# Nanobody variants against Luteibacter BamE

Target, outer membrane protein assembly factor BamE from an unclassified Luteibacter: MSKLDTVSGTEVTQEKLKSFQKGKTTRQEVIAALGHPPQKSEVLGNEVWTYPFTRITAMPTSPNVSESTVFEFDKKGVLLKAYKTGGTPGKSGNPMLDAAGM

Starting nanobody, numbered sequentially along the chain: QVQLQESGGGLVQAGGSLRLSCKASGITSRIQAMTWYRQAPGKERELVALIIGGLIFNTVDSVKGRFTISRDNVQNTVYLEMNNLKPEDTAVYYCNARLEDDYPNYWGQGTQVTVSS

This is the structural model for those sequences.
Amino acid sequence: MSKLDTVSGTEVTQEKLKSFQKGKTTRQEVIAALGHPPQKSEVLGNEVWTYPFTRITAMPTSPNVSESTVFEFDKKGVLLKAYKTGGTPGKSGNPMLDAAGM
Amino acid sequence: QVQLQESGGGLVQAGGSLRLSCKASGITSRIQAMTWYRQAPGKERELVALIIGGLIFNTVDSVKGRFTISRDNVQNTVYLEMNNLKPEDTAVYYCNARLEDDYPNYWGQGTQVTVSS
């Protein structure tokens, strides 16, 4: 990351995303790893945390980044899903789509 | 059988330093997470620092900049380096490990850290 870039939010690389374990990682562990989520919601009684990230690059040859990392937890606070939404052209925020293609 | 042994605790003056070690033995699969917790008298056990997937090394905000977690994969040992210790850091410190293919968490017996003013 260039010092001239303007960044906001929490960057969660794909490598970091894969390090969280579905069925085992807890809310406390995600907070310790990434900090408190700026956005919380609920889907079908499950808590959903969203970590937005933006980078406005200083170099015109590097694309800007706008994406979010989403963690869904069951009622006991255990990770059910972790995935990306949004992003640059040619990538999706859905891990299944990213795993299936470029 | 997985066993965790903490060491390195003791009595130290405020502003001092300690290095805790957690040695794991009996490991039969990849360790998914190694975590330090602490428990002061009359309080709930709280997470202090963690390593997840060998990629995420972090501490909670209350000890950020003073505590550092690290790992030696050859020795199967995790370290918690504690600097600029304060009386509120006084607690029993516990190591916890979770394996990829194992349901239960494994806990050490704990090591006492006492910080006097």

All structures and binding effects described here are predictions from a model, not experimental measurements.

## Polar contacts and the CDR2 patch

The first variant combines Q32S in CDR1 with R98Y in CDR3, and it ranks worse than the starting design, our initial reference. In that design, nanobody Gln32 hydrogen-bonds to the backbone of target Ser19 and rests against Gln21, while Arg98 lies along target Lys24 and forms a salt bridge with Glu29. The variant cannot be placed reliably. Serine may be too short and tyrosine lacks the positive charge, but their effects cannot be separated.

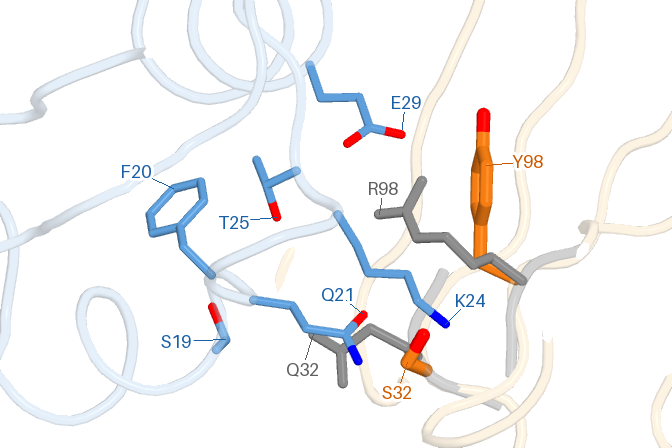
Q32S and R98Y overlaid on the reference pose near target Ser19, Gln21, Lys24 and Glu29, with old side chains gray, new ones orange and target residues blue. Dashes in these pictures mark polar contacts in a single prediction; the description keeps to bonds found in a majority of the models.

Pairing Q32S with I56E in CDR2 is also computed to be unfavorable. Nanobody Ile56 sits against target Lys16, Phe20 and Ala33, and the variant's binding mode is uncertain. Burying a carboxylate beside phenylalanine and alanine is probably costly, although Q32S could contribute too.

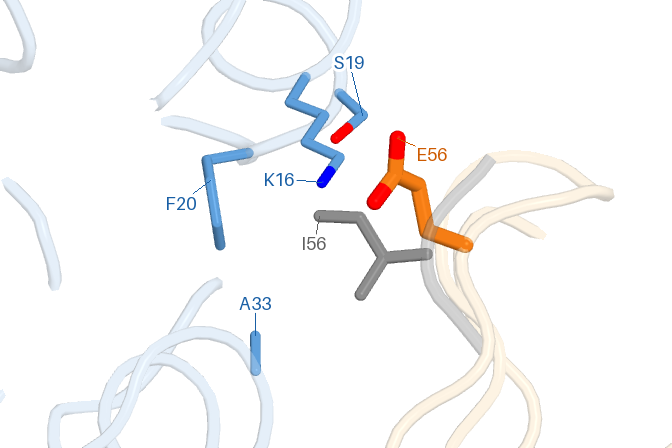
I56E overlaid on the reference pose beside target Lys16, Phe20 and Ala33.

I52L, in CDR2, comes out ahead in the prediction and becomes the reference. Leucine contacts target Ser19 and Phe20, as isoleucine did, and nanobody Ile56 now reaches Ser19 as well. Moving the branch one carbon farther from the backbone may let this hydrophobic cluster settle more closely.

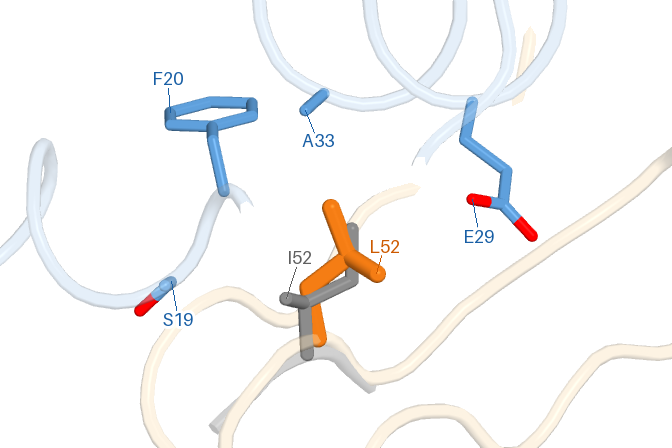
I52L with target Ser19, Phe20, Glu29 and Ala33.

## CDR3 and the helix around target Glu29

With E100A in CDR3, the ranking stays about level, and the reference is kept. The backbone of nanobody Glu100 hydrogen-bonds to target Lys24 in the current reference, whereas that of Ala100 bonds to Gln21. The backbone bond to Lys24 from nanobody Asp102 also disappears, and Tyr103 supplies one instead. Such main-chain contacts seem interchangeable and need no glutamate side chain.

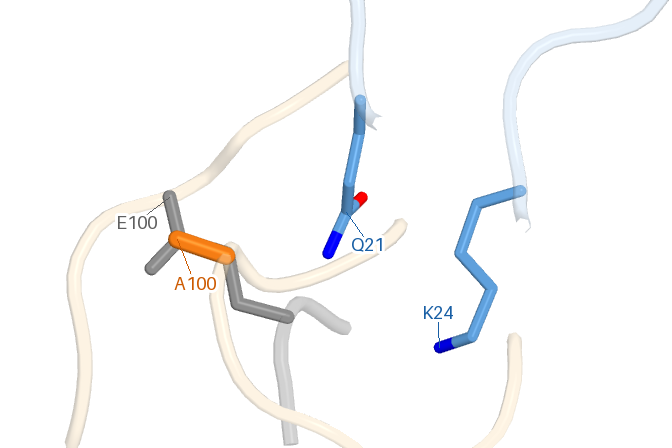
E100A with target Gln21 and Lys24.

Together, the CDR2 mutations L50F and T59Y are predicted to destabilize the complex greatly. Nanobody Leu50 lies against target Glu29 and Ala32, while Thr59 only grazes Ala32. No dependable pose emerges for the variant. Aromatic rings may be too bulky for this close approach to the helix, though either mutation could be responsible.

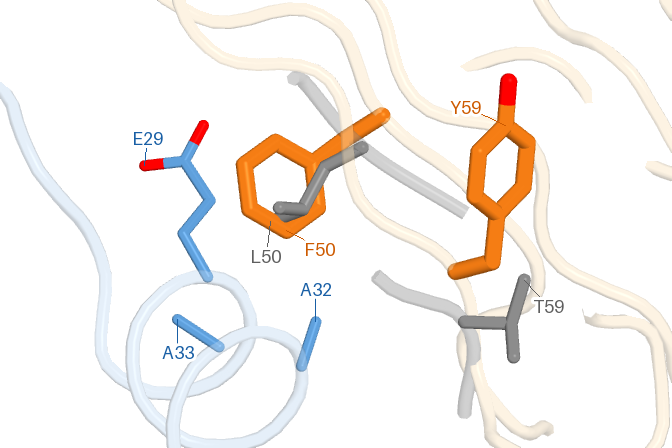
L50F and T59Y with target Glu29, Ala32 and Ala33.

R98S on its own ranks far worse. The model no longer settles on a binding mode, and serine can reproduce neither the arginine's salt bridge to target Glu29 nor its long contact with Lys24. This suggests that Arg98 is an anchor, and that its loss also mattered in the variant carrying R98Y.

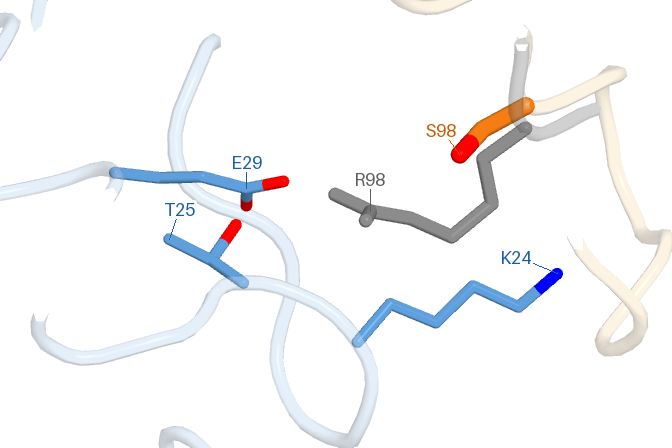
R98S overlaid on the reference pose near target Lys24, Thr25 and Glu29.

The mutation L50I is computed to be favorable and joins I52L in the reference. Both side chains touch target Glu29 and Ala32, so the contacts do not explain the gain. Isoleucine branches next to the backbone, which may suit the nanobody's strand or fit the target helix more snugly.

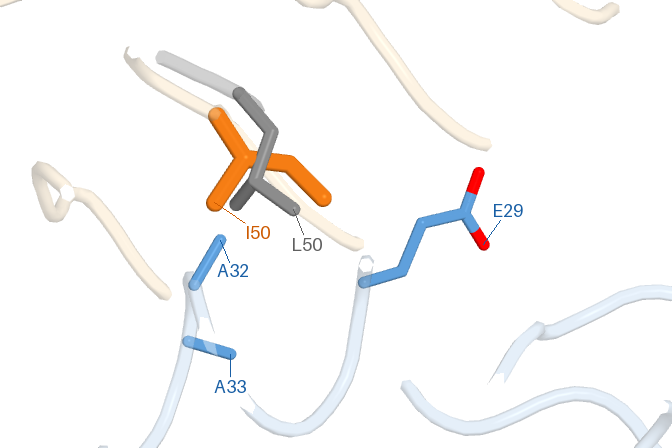
L50I with target Glu29, Ala32 and Ala33.

D102A, in CDR3, makes essentially no difference to the prediction and is not adopted at this point. Nanobody residue 102 hydrogen-bonds to target Lys24 through its backbone with either side chain. The aspartate's charge apparently adds little, even near a lysine.

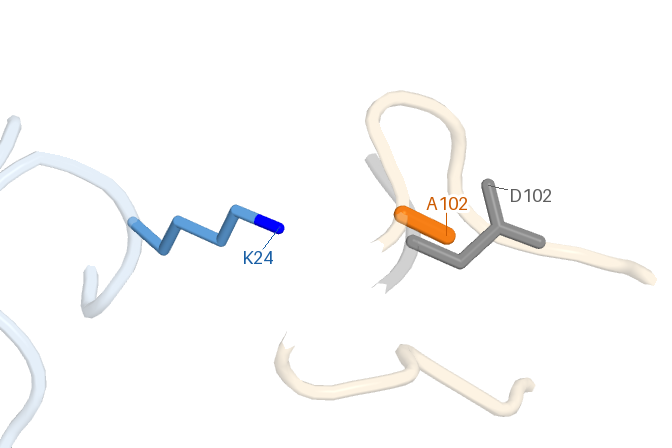
D102A with target Lys24.

For N105H, also in CDR3, the outcome is about neutral, leaving the reference unchanged. Nanobody Asn105 has no persistent contact with the target, and histidine merely brushes target Glu29. So marginal a contact seems too little to matter.

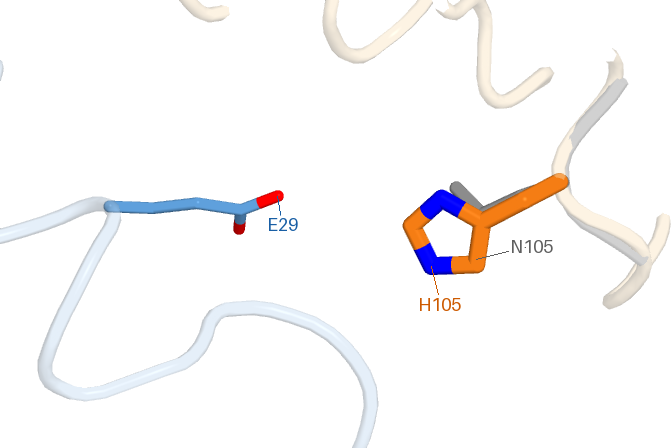
N105H with target Glu29.

## CDR1 and the edges of the interface

Q32N combined with D102A is predicted to stabilize the complex, and both mutations enter the reference. Nanobody Asn32 retains the hydrogen bond to the target Ser19 backbone and the contact with Gln21, while Ala102 keeps its backbone bond to Lys24. Since D102A alone was neutral on the same background, Q32N is the likely source of the gain. A shorter amide may make the same bond with less flexibility to give up.

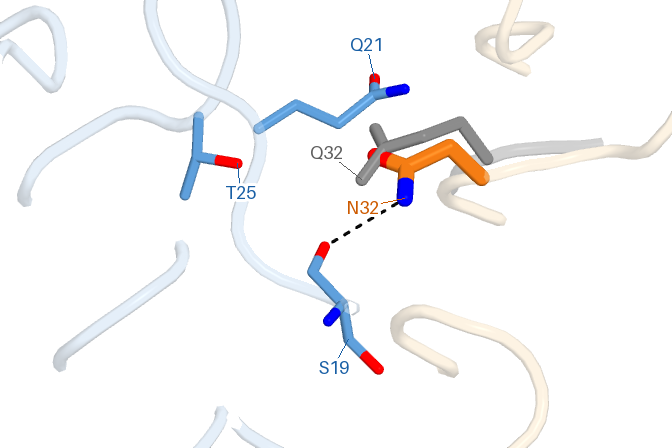
Q32N with target Ser19, Gln21 and Thr25.

A variant carrying T59I and D101W falls far behind in the prediction. Nanobody Thr59 and Asp101 make only glancing contact, with target Ala32 and Lys24 respectively, yet the variant has no trustworthy pose. These light contacts do not explain so large an effect. Tryptophan could crowd the target loop, or isoleucine could disturb CDR2.

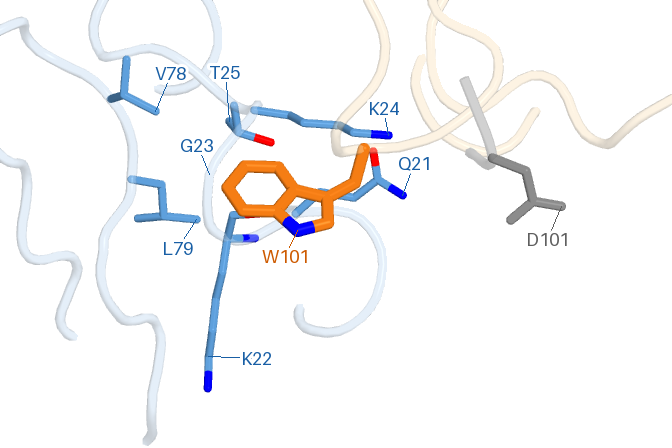
D101W overlaid on the reference pose beside the target loop from Gln21 to Thr25.

L55Y in CDR2 with E100L in CDR3 is computed to be strongly unfavorable. Nanobody Tyr55 rests on target Glu15 as leucine did, but Leu100 gives up the backbone bond to Lys24 and only skims Gln21. Nanobody Ile50 and Asn58 also lose their packing against target Ala33. The larger substituents may shift CDR2 on the helix, though the effect cannot be assigned to either mutation.

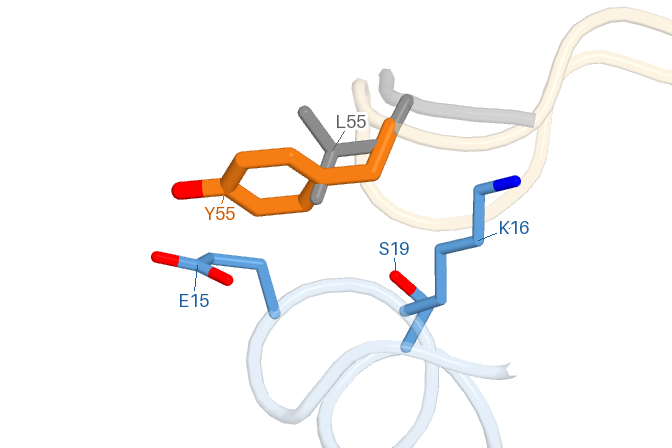
L55Y with target Glu15, Lys16 and Ser19.

## The hydrophobic center of CDR2

L52I restores the starting residue and ranks worse than the reference. Isoleucine still meets target Ser19 and Phe20, so the difference presumably lies in finer shape matching. The preference for leucine here holds with the other accepted mutations in place.

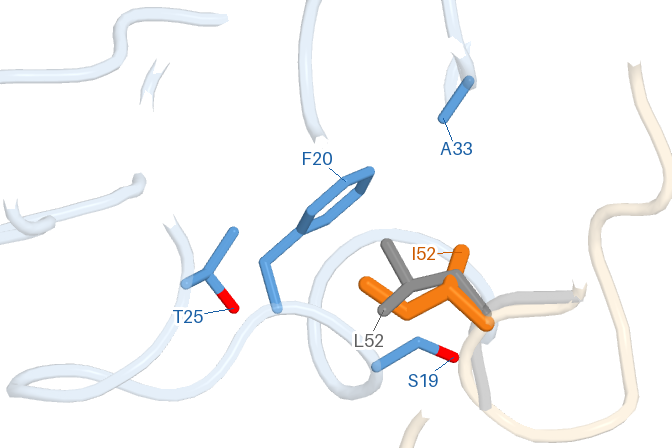
L52I with target Ser19, Phe20, Thr25 and Ala33.

Combining R30S in CDR1 with I50L is predicted to destabilize the complex. Nanobody residue 30 has no lasting target contact in either form. Leu50 touches target Glu29, Ala32 and Ala33 just as Ile50 does, but nanobody Asn58 stops packing against Ala33. The earlier gain from L50I alone makes its reversal the likelier cause, although R30S is not tested separately.

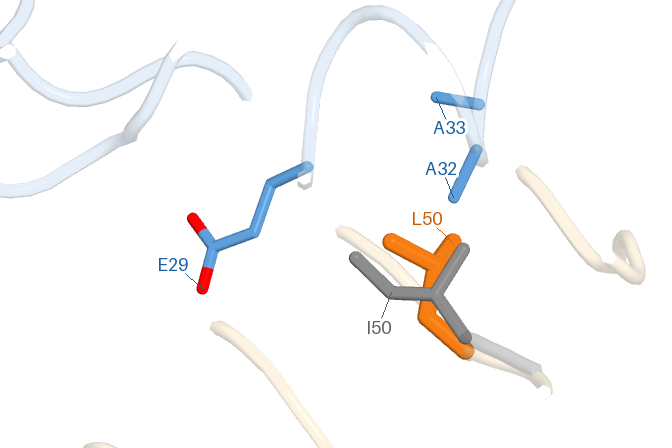
I50L with target Glu29, Ala32 and Ala33.

L52P with A102G ranks far worse. In the reference, nanobody Leu52 covers target Ser19 and Phe20, and the Ala102 backbone bonds to Lys24. The variant's placement is unresolved. Proline removes the leucine's reach and may distort CDR2, while glycine may loosen CDR3, and either could contribute.

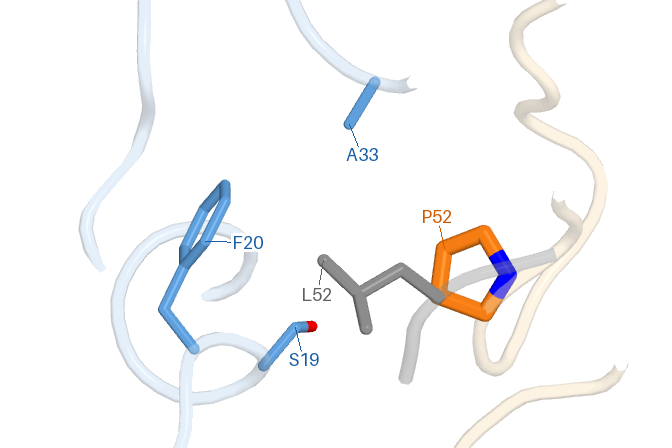
L52P overlaid on the reference pose near target Ser19, Phe20 and Ala33.

The single mutation I56W comes out far behind in the prediction. Tryptophan keeps the isoleucine's contacts with target Lys16, Phe20 and Ala33, extends to Val12 and Leu34, and hydrogen-bonds to the Lys16 backbone. Nanobody Leu55 also gains contact with Lys16, but Leu52 loses target Ser19. The large ring may pry its neighbors out of a good fit, so broader contact need not mean better predicted binding.

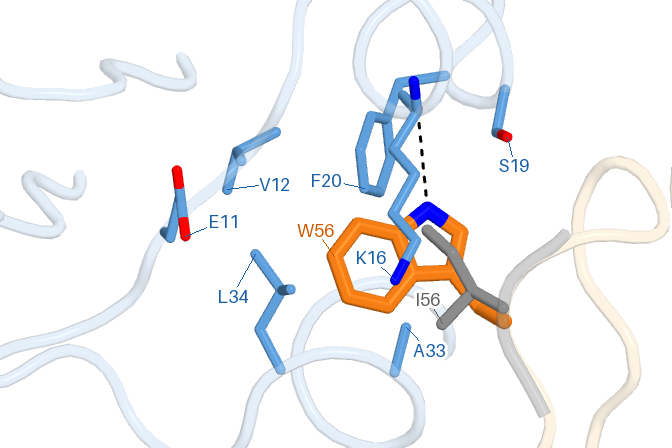
I56W with target Val12, Lys16, Ser19, Phe20, Ala33 and Leu34.

## What the predictions favor against BamE

The best design carries Q32N, L50I, I52L and D102A. It ranks far better than the starting nanobody, and its interface is predicted with confidence.

Final sequence: QVQLQESGGGLVQAGGSLRLSCKASGITSRINAMTWYRQAPGKERELVAIILGGLIFNTVDSVKGRFTISRDNVQNTVYLEMNNLKPEDTAVYYCNARLEDAYPNYWGQGTQVTVSS

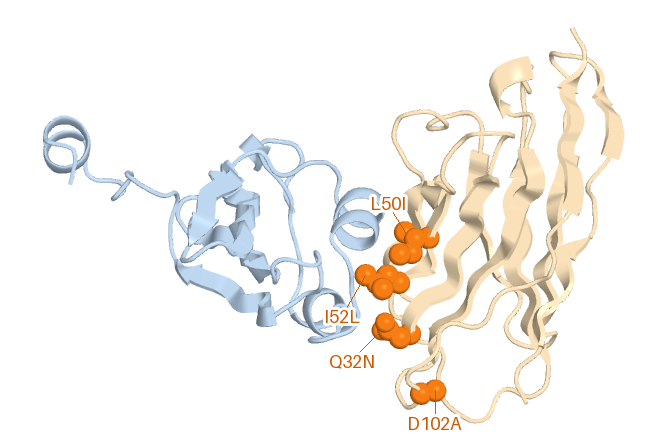
The final complex, with the target pale blue, the nanobody pale orange and side chains that differ from the start as orange spheres.

The predictions favor medium-sized aliphatic side chains on the target surface formed by Lys16, Ser19, Phe20, Glu29, Ala32 and Ala33. Branching matters, with isoleucine preferred at nanobody position 50 and leucine at 52, while isoleucine at 56 outranks tryptophan. Nanobody Leu47, Leu55 and Val60 extend this packing, and Asn58 hydrogen-bonds to the backbone of target Ala32 and Ala33, though none of these is varied alone.

Around that patch, the model favors arginine at nanobody position 98 to pair with target Glu29, and a short amide at 32 to bond with the Ser19 backbone. Nanobody positions 100 and 102 engage the target's Gln21 to Lys24 loop through their main chain, and each tolerates alanine.

The clearest changes to avoid are removing Arg98 and placing tryptophan at 56. Paired mutations also argue, less directly, against a negative charge at 56, proline at 52, and aromatic or bulkier hydrophobic residues at 50, 55, 59, 100 and 101.